# Exploring a nanobody interface with a GST N-terminal domain

The target was a GST N-terminal domain-containing protein from the Patescibacteria group.

Target sequence: MVIYVKTGCPFCAKVLAVARELNVALEERNIADLGVADELIARGGKRQVPYVVDEKNNVEMYESGDIVEYLKKTYDEGDT

Starting nanobody, numbered sequentially rather than by an antibody scheme: QVQLVESGGGLVQPGGSLRLSCAASGFTVSDYNMAWFRQAPGKEREGVSWLNGYNGFATYVDSVKDRFTISRHNANNTVYLQMNMLKPEDTAIYYCAARSSGLVRGPAEFYDYWGQGTQVTVSS

Here is the predicted structure of the unmutated complex.
């Protein structure tokens, strides 16, 4: 599962904390790195973080609140 | 009031084509993330194709890739699914779905608005 982030983004930090709690492995891509912001825009259509891609489940979404809901609904099966 | 109305289903022979329409009212299709789902008898509703409302890019499940094309026509506020090289396995009720927030593509439970469905039957 891939997440697009920006260093110092508090909404990104919330998603990463939930993913860690649920033991969901995330590959972080920082939009400050060369070409990553362009990649984000090409996939999602907006320069906005956090944005997640879960190819296994055919999921792509913006909004930290929606992402947290998705993670909890999909991966919260008593793994704390 | 948001409404989605599917049409264009029917009976077609294997290898045939159909074009499904999803007429939207109460919102503009280019402002929403639109999708097609299908449900075969005895199976769960599955995603078929997604149209990213932000950039207009299409995504497809592997089983329909290169045979189905999702598109939109903003002037008549309609989303289409062109289905070519149809197989008996494509037999299902096809549903149009929409979400107004940050969901680019996802499973059925994350979509807010649904049409009533149109039957597609692929049979000799």
């Amino acid at each position: 599962m891939v997440i697009y982030v920006k260093t110092g983004c508090p909404f990104c930090a919330k998603v990463l904390a939930v993913a860690r709690e649920l033991n969901v492995a995330l590959e972080e891509r920082n939009i400050a790195d060369l070409g990553v912001a362009d990649e984000l825009i090409a996939r999602g259509g907006k320069r906005q973080v956090p944005y997640v891609v879960d190819e296994k489940n055919n999921v792509e979404m913006y909004e930290s609140g929606d992402i947290v809901e998705y993670l909890k609904k999909t991966y919260d099966e008593g793994d704390t | 009031q948001v409404q989605l109305v599917e049409s264009g289903g029917g009976l077609v022979q294997p290898g045939g084509s159909l074009r499904l329409s999803c007429a939207a009212s109460g919102f503009t299709v280019s402002d929403y993330n639109m999708a097609w789902f299908r449900q075969a008898p005895g199976k769960e509703r599955e995603g078929v194709s997604w149209l990213n409302g932000y950039n207009g890019f299409a995504t497809y499940v592997d089983s329909v890739k290169d045979r189905f094309t999702i598109s939109r026509h903003n002037a008549n506020n309609t989303v289409y699914l062109q289905m070519n090289m149809l197989k008996p396995e494509d037999t299902a009720i096809y549903y149009c779905a929409a979400r107004s927030s940050g969901l680019v593509r996802g499973p059925a439970e994350f979509y807010d608005y649904w049409g009533q469905g149109t039957q597609v039957t692929v049979s000799s």

All structures and binding effects here were computed, and none was tested experimentally.

## 1. Leu103 and Arg105

We begin in the nanobody's CDR3 loop, with tyrosine in place of Leu103 and glycine in place of Arg105. The leucine had touched the target's Met61, while the arginine formed salt bridges with its Glu55 and Glu60.

This mutant was predicted to impair binding severely, and no reliable pose emerged. Losing those bridges was a plausible cause, though either swap could have been responsible.

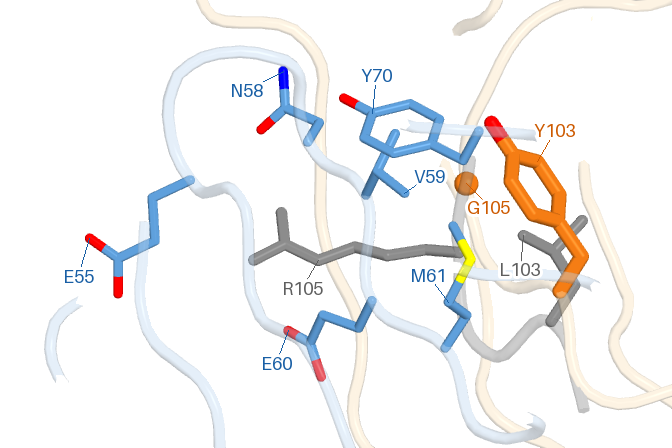
Tyr103 and Gly105 near target Glu55, Glu60 and Met61, with old side chains gray, new ones orange and target residues blue. Only one of the repeated predictions is pictured each time, with dashes for its possible hydrogen bonds; some don't hold up in repeat predictions, and the text doesn't count them.

## 2. Leu103

Now consider lysine in place of Leu103, the neighbor of target Met61.

This swap was predicted to boost binding, and the mutant became the parent sequence. Lysine kept Met61 and reached target Asp66, while the nanobody's Arg99 lost its salt bridge to that aspartate. A long, positively tipped chain probably suited this greasy patch with an acidic edge.

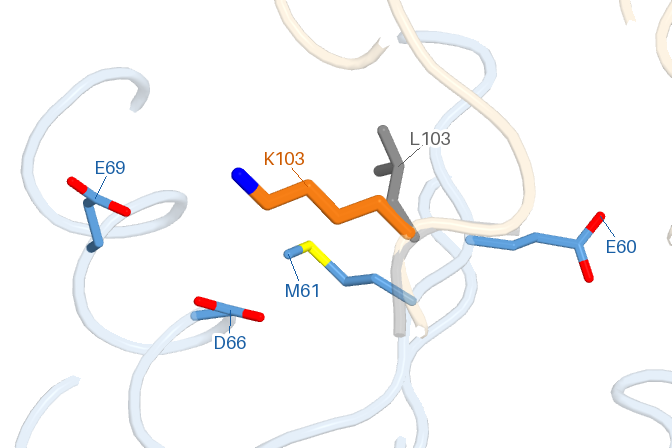
Lysine in place of Leu103, beside target Met61 and Asp66.

## 3. Arg99

Next came threonine in place of CDR3's Arg99, which now had no lasting contact with the target.

The mutant was superior by the score and took over as the parent sequence. Threonine made no lasting contact either, so the interface offered no clear explanation.

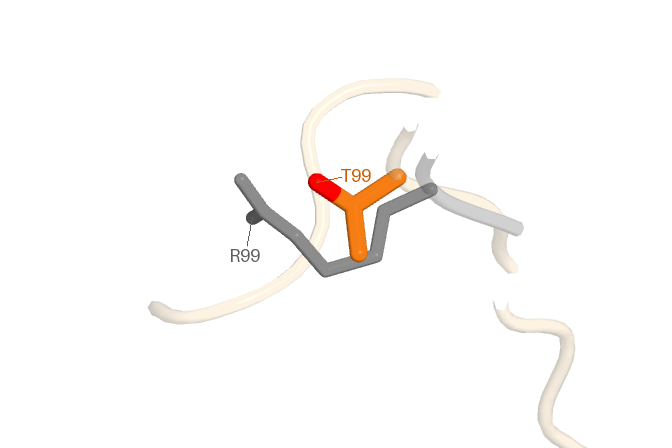
Threonine in place of Arg99, with no target residue close enough to draw.

## 4. Thr59

Over in CDR2, the swap was serine in place of Thr59, which only grazed target Glu60.

Predicted binding was essentially unchanged, and the parent sequence stayed. Serine grazed the same glutamate, suggesting that the missing methyl group had contributed little.

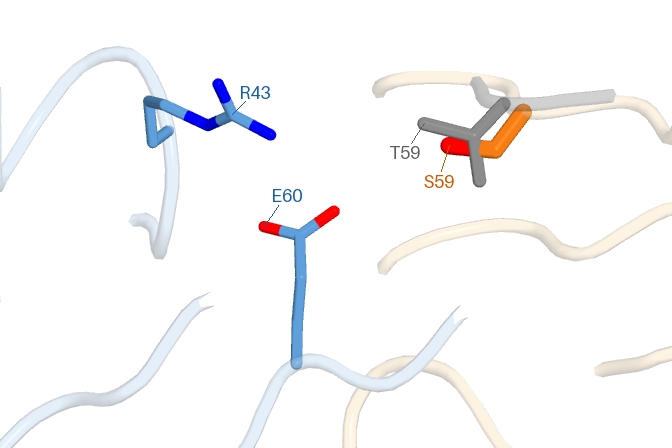
Serine in place of Thr59, near target Arg43 and Glu60.

## 5. Gly106 and Pro107

This CDR3 mutant had proline in place of Gly106 and alanine in place of Pro107. The glycine had shared a backbone hydrogen bond with target Asn58, and the original proline brushed target Val59.

The pair was expected to hurt binding badly and was dropped. No dependable pose was found. Proline lacks an amide hydrogen and restricts the backbone, so moving it may have distorted the loop.

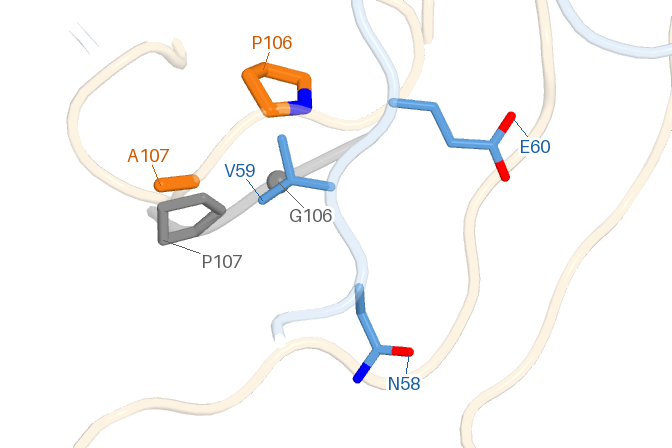
Pro106 and Ala107 beside target Asn58, Val59 and Glu60.

## 6. Tyr54 and Gly102

Take phenylalanine in place of CDR2's Tyr54, with aspartate in place of CDR3's Gly102. The tyrosine had rested against target Gly45, Lys46 and Tyr62, and the glycine bonded to Tyr62 backbone to backbone.

Together they were predicted to diminish binding and were set aside. Phe54 lost Tyr62. Asp102 kept the backbone bond but lay against target Glu63 and near Asp66, so repulsion may have contributed.

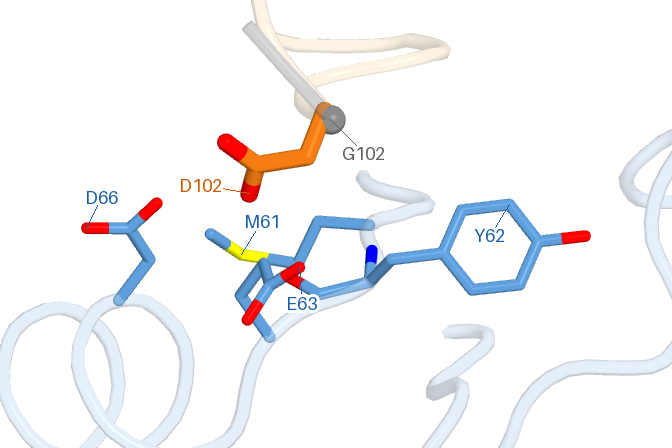
Aspartate in place of Gly102, near target Tyr62, Glu63 and Asp66.

## 7. Gly102

What about arginine in place of Gly102, the backbone partner of target Tyr62?

It proved inferior by the score, leaving the parent sequence standing. Arginine preserved the bond and touched target Glu63 without forming a salt bridge, while the nanobody's Tyr54 lost Tyr62. Perhaps confining a charge without a good partner was costly.

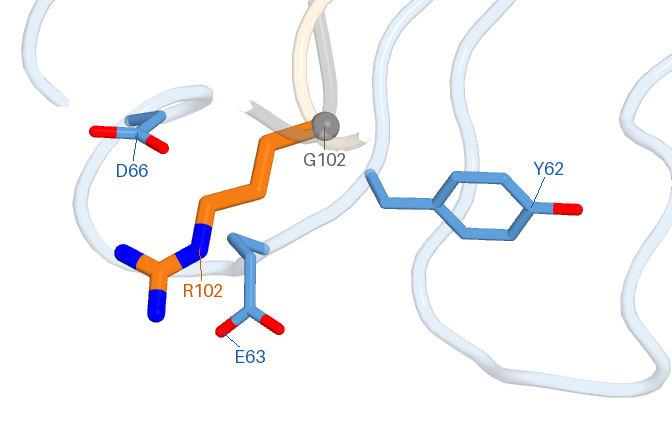
Arginine in place of Gly102, near target Tyr62 and Glu63.

## 8. Asn55 and Phe110

Here we had valine in place of CDR2's Asn55 and histidine in place of CDR3's Phe110. The asparagine had hydrogen-bonded to the backbone of target Ile41 and Ala42, while the phenylalanine lay on target Val59 and Met61.

The combination was predicted to impair binding and was not kept. Valine lost both bonds, and histidine scarcely reached the hydrophobic pair. Looser packing may have mattered, but the two effects could not be separated.

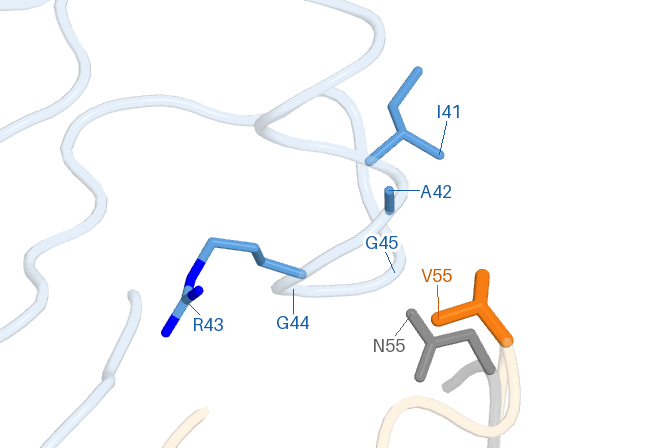
Valine in place of Asn55, beside target Ile41, Ala42 and Gly45.

## 9. Tyr54 and Lys103

Another pairing put isoleucine in place of Tyr54 and leucine in place of Lys103. On the target, the tyrosine had contacted Gly45, Lys46 and Tyr62, and the lysine Met61 and Asp66.

This mutant was far inferior by the score and was discarded. Contacts with Tyr62 and Asp66 disappeared, and the nanobody's Phe110 left target Val59 and Met61, suggesting a wider disturbance.

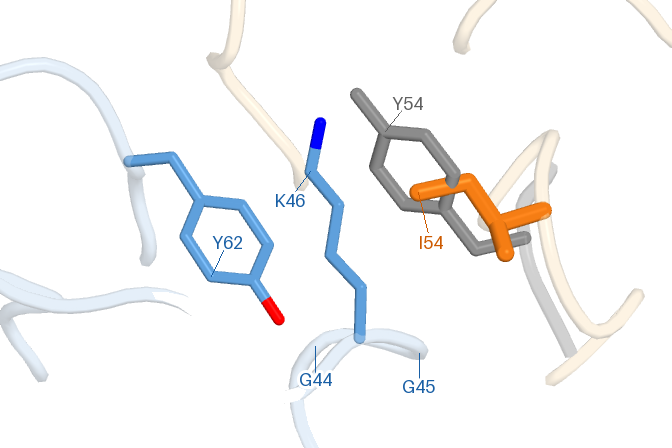
Isoleucine in place of Tyr54, near target Gly45, Lys46 and Tyr62.

## 10. Trp50 and Val104

Then came serine in place of CDR2's Trp50 and arginine in place of CDR3's Val104. Tryptophan had leaned on target Asn58. Valine had nestled against target Glu60 and Tyr62, bonding to the glutamate's backbone.

These swaps were predicted to diminish binding sharply and went no further. Without a credible pose, we could only suspect lost aromatic packing, crowding by arginine, or both.

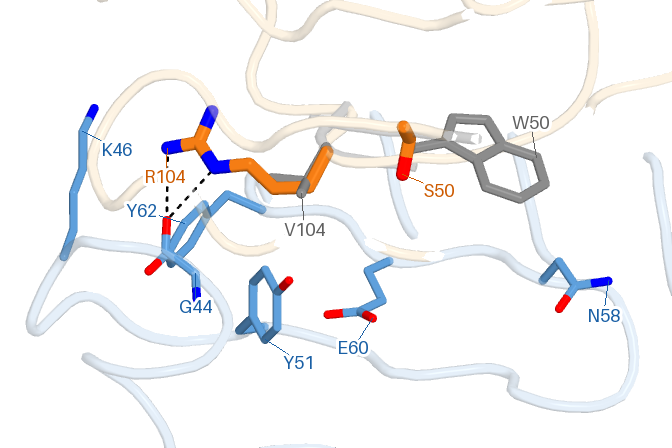
Ser50 and Arg104 near target Asn58, Glu60 and Tyr62.

## 11. Lys103

Consider leucine in place of Lys103 alone, where lysine spanned target Met61 and Asp66.

The reversal was expected to hurt, so lysine stayed. Leucine held only Met61, and the nanobody's Glu109 lost a salt bridge to target Lys73. This supported the value of reaching Asp66, and implied that Ile54 had added to the larger drop in mutant 9.

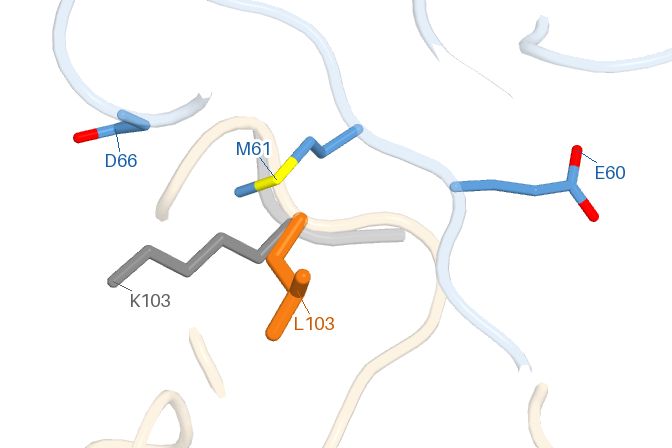
Leucine in place of Lys103, beside target Met61 and Asp66.

## 12. Thr59

Back in CDR2, we had valine in place of Thr59, at the fringe of target Glu60.

The score was about level, and threonine was retained. Valine made the same glancing contact, so neither hydroxyl nor methyl seemed important here.

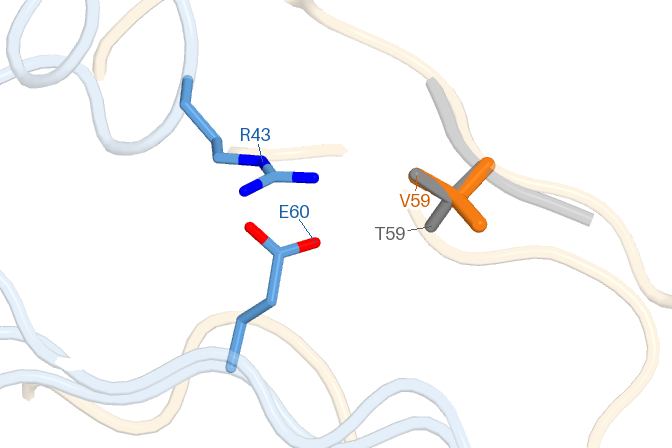
Valine in place of Thr59, near target Arg43 and Glu60.

## 13. Phe110

The next swap was isoleucine in place of Phe110, whose ring covered target Val59 and Met61.

It was predicted to impair binding greatly, and phenylalanine remained. Isoleucine made no persistent target contact. Hydrophobicity alone was apparently insufficient, and given histidine's weak contacts, the patch seemed to favor a broad nonpolar ring.

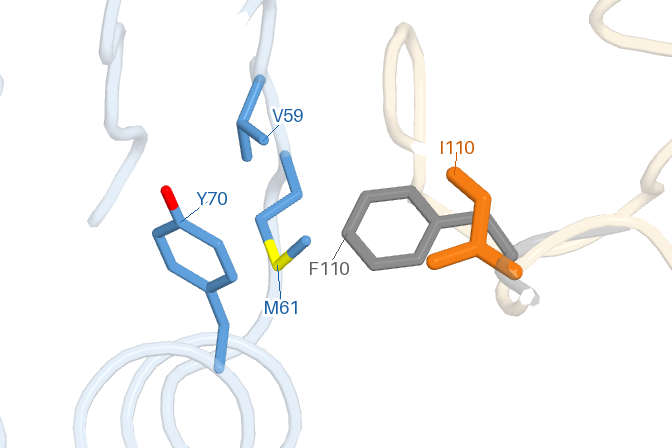
Isoleucine in place of Phe110, near target Val59, Met61 and Tyr70.

## 14. Asn55

Now take phenylalanine in place of Asn55, which bonded to the backbone of target Ile41 and Ala42 at a helix end.

The swap was expected to make little difference and was not adopted. The ring gave up those bonds but settled against target Ile41 and Gly45. New packing may have offset the loss, something the smaller valine had not supplied.

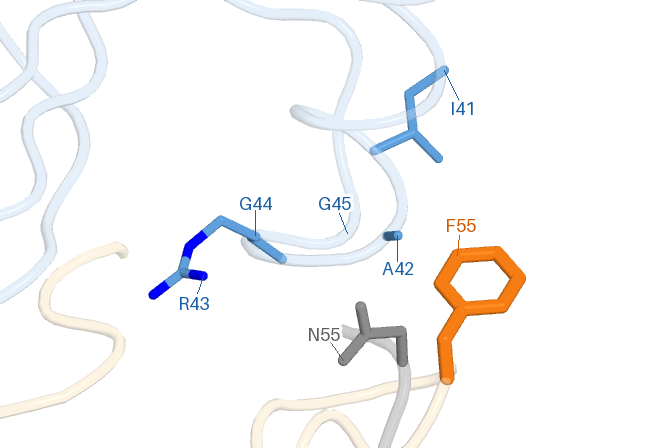
Phenylalanine in place of Asn55, beside target Ile41 and Gly45.

## 15. Gly102

This mutant carried methionine in place of Gly102, again at the backbone bond to target Tyr62.

Predicted binding held steady, as did the parent sequence. Methionine kept the bond and touched target Lys46, Tyr62 and Glu63. There was evidently room for a side chain, so charge may have been the difficulty earlier.

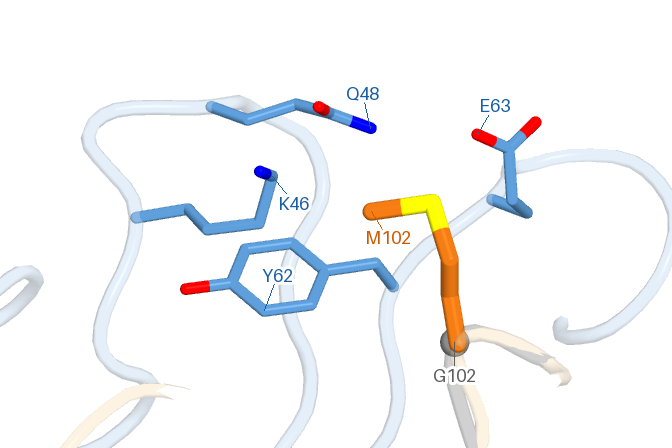
Methionine in place of Gly102, among target Lys46, Tyr62 and Glu63.

## 16. Phe57 and Arg105

We turn to leucine in place of CDR2's Phe57, with tyrosine in place of Arg105. The phenylalanine had lain against target Arg43, and the arginine bridged target Glu55 and Glu60.

The mutant was expected to hurt binding substantially and was rejected. Leucine hardly reached Arg43. Tyrosine retained hydrogen bonds to target Asn58 and Glu60 but neither salt bridge. As in mutant 1, lost charge was a suspect, though never isolated.

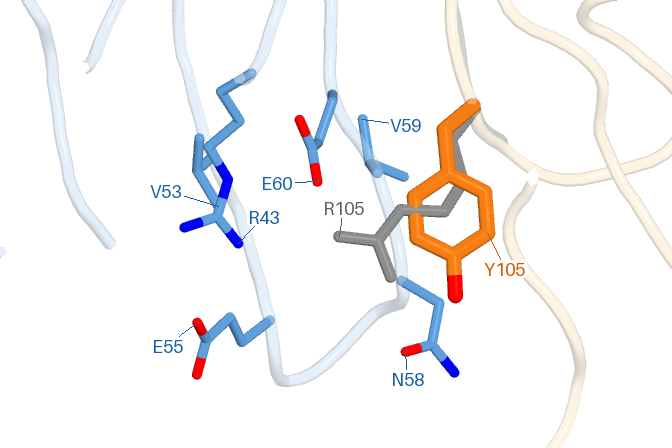
Tyrosine in place of Arg105, near target Glu55, Asn58 and Glu60.

## 17. Tyr54 and Phe57

Within CDR2, consider glutamine in place of Tyr54 and arginine in place of Phe57. The tyrosine had touched target Gly45, Lys46 and Tyr62, and the phenylalanine target Arg43.

This pair was predicted to improve binding and became the parent sequence. Gln54 touched only Gly45. Arg57, despite the neighboring positive charge, hydrogen-bonded to Arg43's backbone and formed a salt bridge with target Glu60. Those bonds offered a plausible explanation, although neither swap was tested alone.

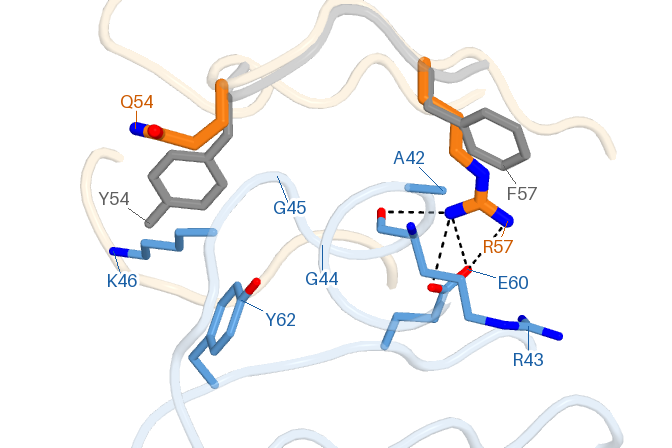
Gln54 and Arg57 near target Arg43, Gly45 and Glu60.

## What the predictions favored

The best design carried Gln54, Arg57, Thr99 and Lys103. It was far superior to the start by the score, with a confidently modeled interface.

Final nanobody: QVQLVESGGGLVQPGGSLRLSCAASGFTVSDYNMAWFRQAPGKEREGVSWLNGQNGRATYVDSVKDRFTISRHNANNTVYLQMNMLKPEDTAIYYCAATSSGKVRGPAEFYDYWGQGTQVTVSS

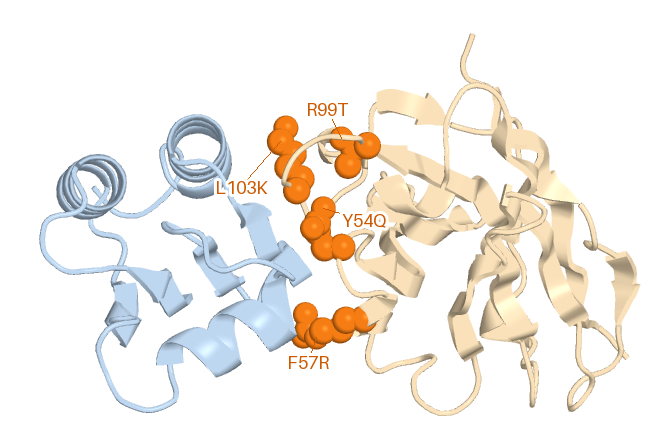
The final complex, with the target pale blue, the nanobody pale orange and changed side chains as orange spheres.

The predictions favored a CDR3 whose Gly102, Val104, Arg105 and Gly106 made backbone bonds along the target strand from Asn58 to Tyr62. They favored positive side chains facing target acids: Lys103 by Asp66, Arg105 by Glu55 and Glu60, and probably Arg57 by Glu60. Phe110 supplied the preferred ring against target Val59, Met61 and Tyr70.

In CDR2, Trp50 covered target Asn58, while Asn52 and Asn55 bonded to the target backbone from Ile41 to Gly44, though phenylalanine was tolerated at 55. Nanobody position 59 accepted both small substitutes, and Thr99 was preferred for unclear reasons.

The models argued against isoleucine at nanobody position 110, arginine at 102 and leucine at 103. More tentatively, because these came from paired swaps, they disfavored aspartate at 102, isoleucine at 54, proline at 106, removing Arg105's charge, and replacing Trp50 and Val104 together.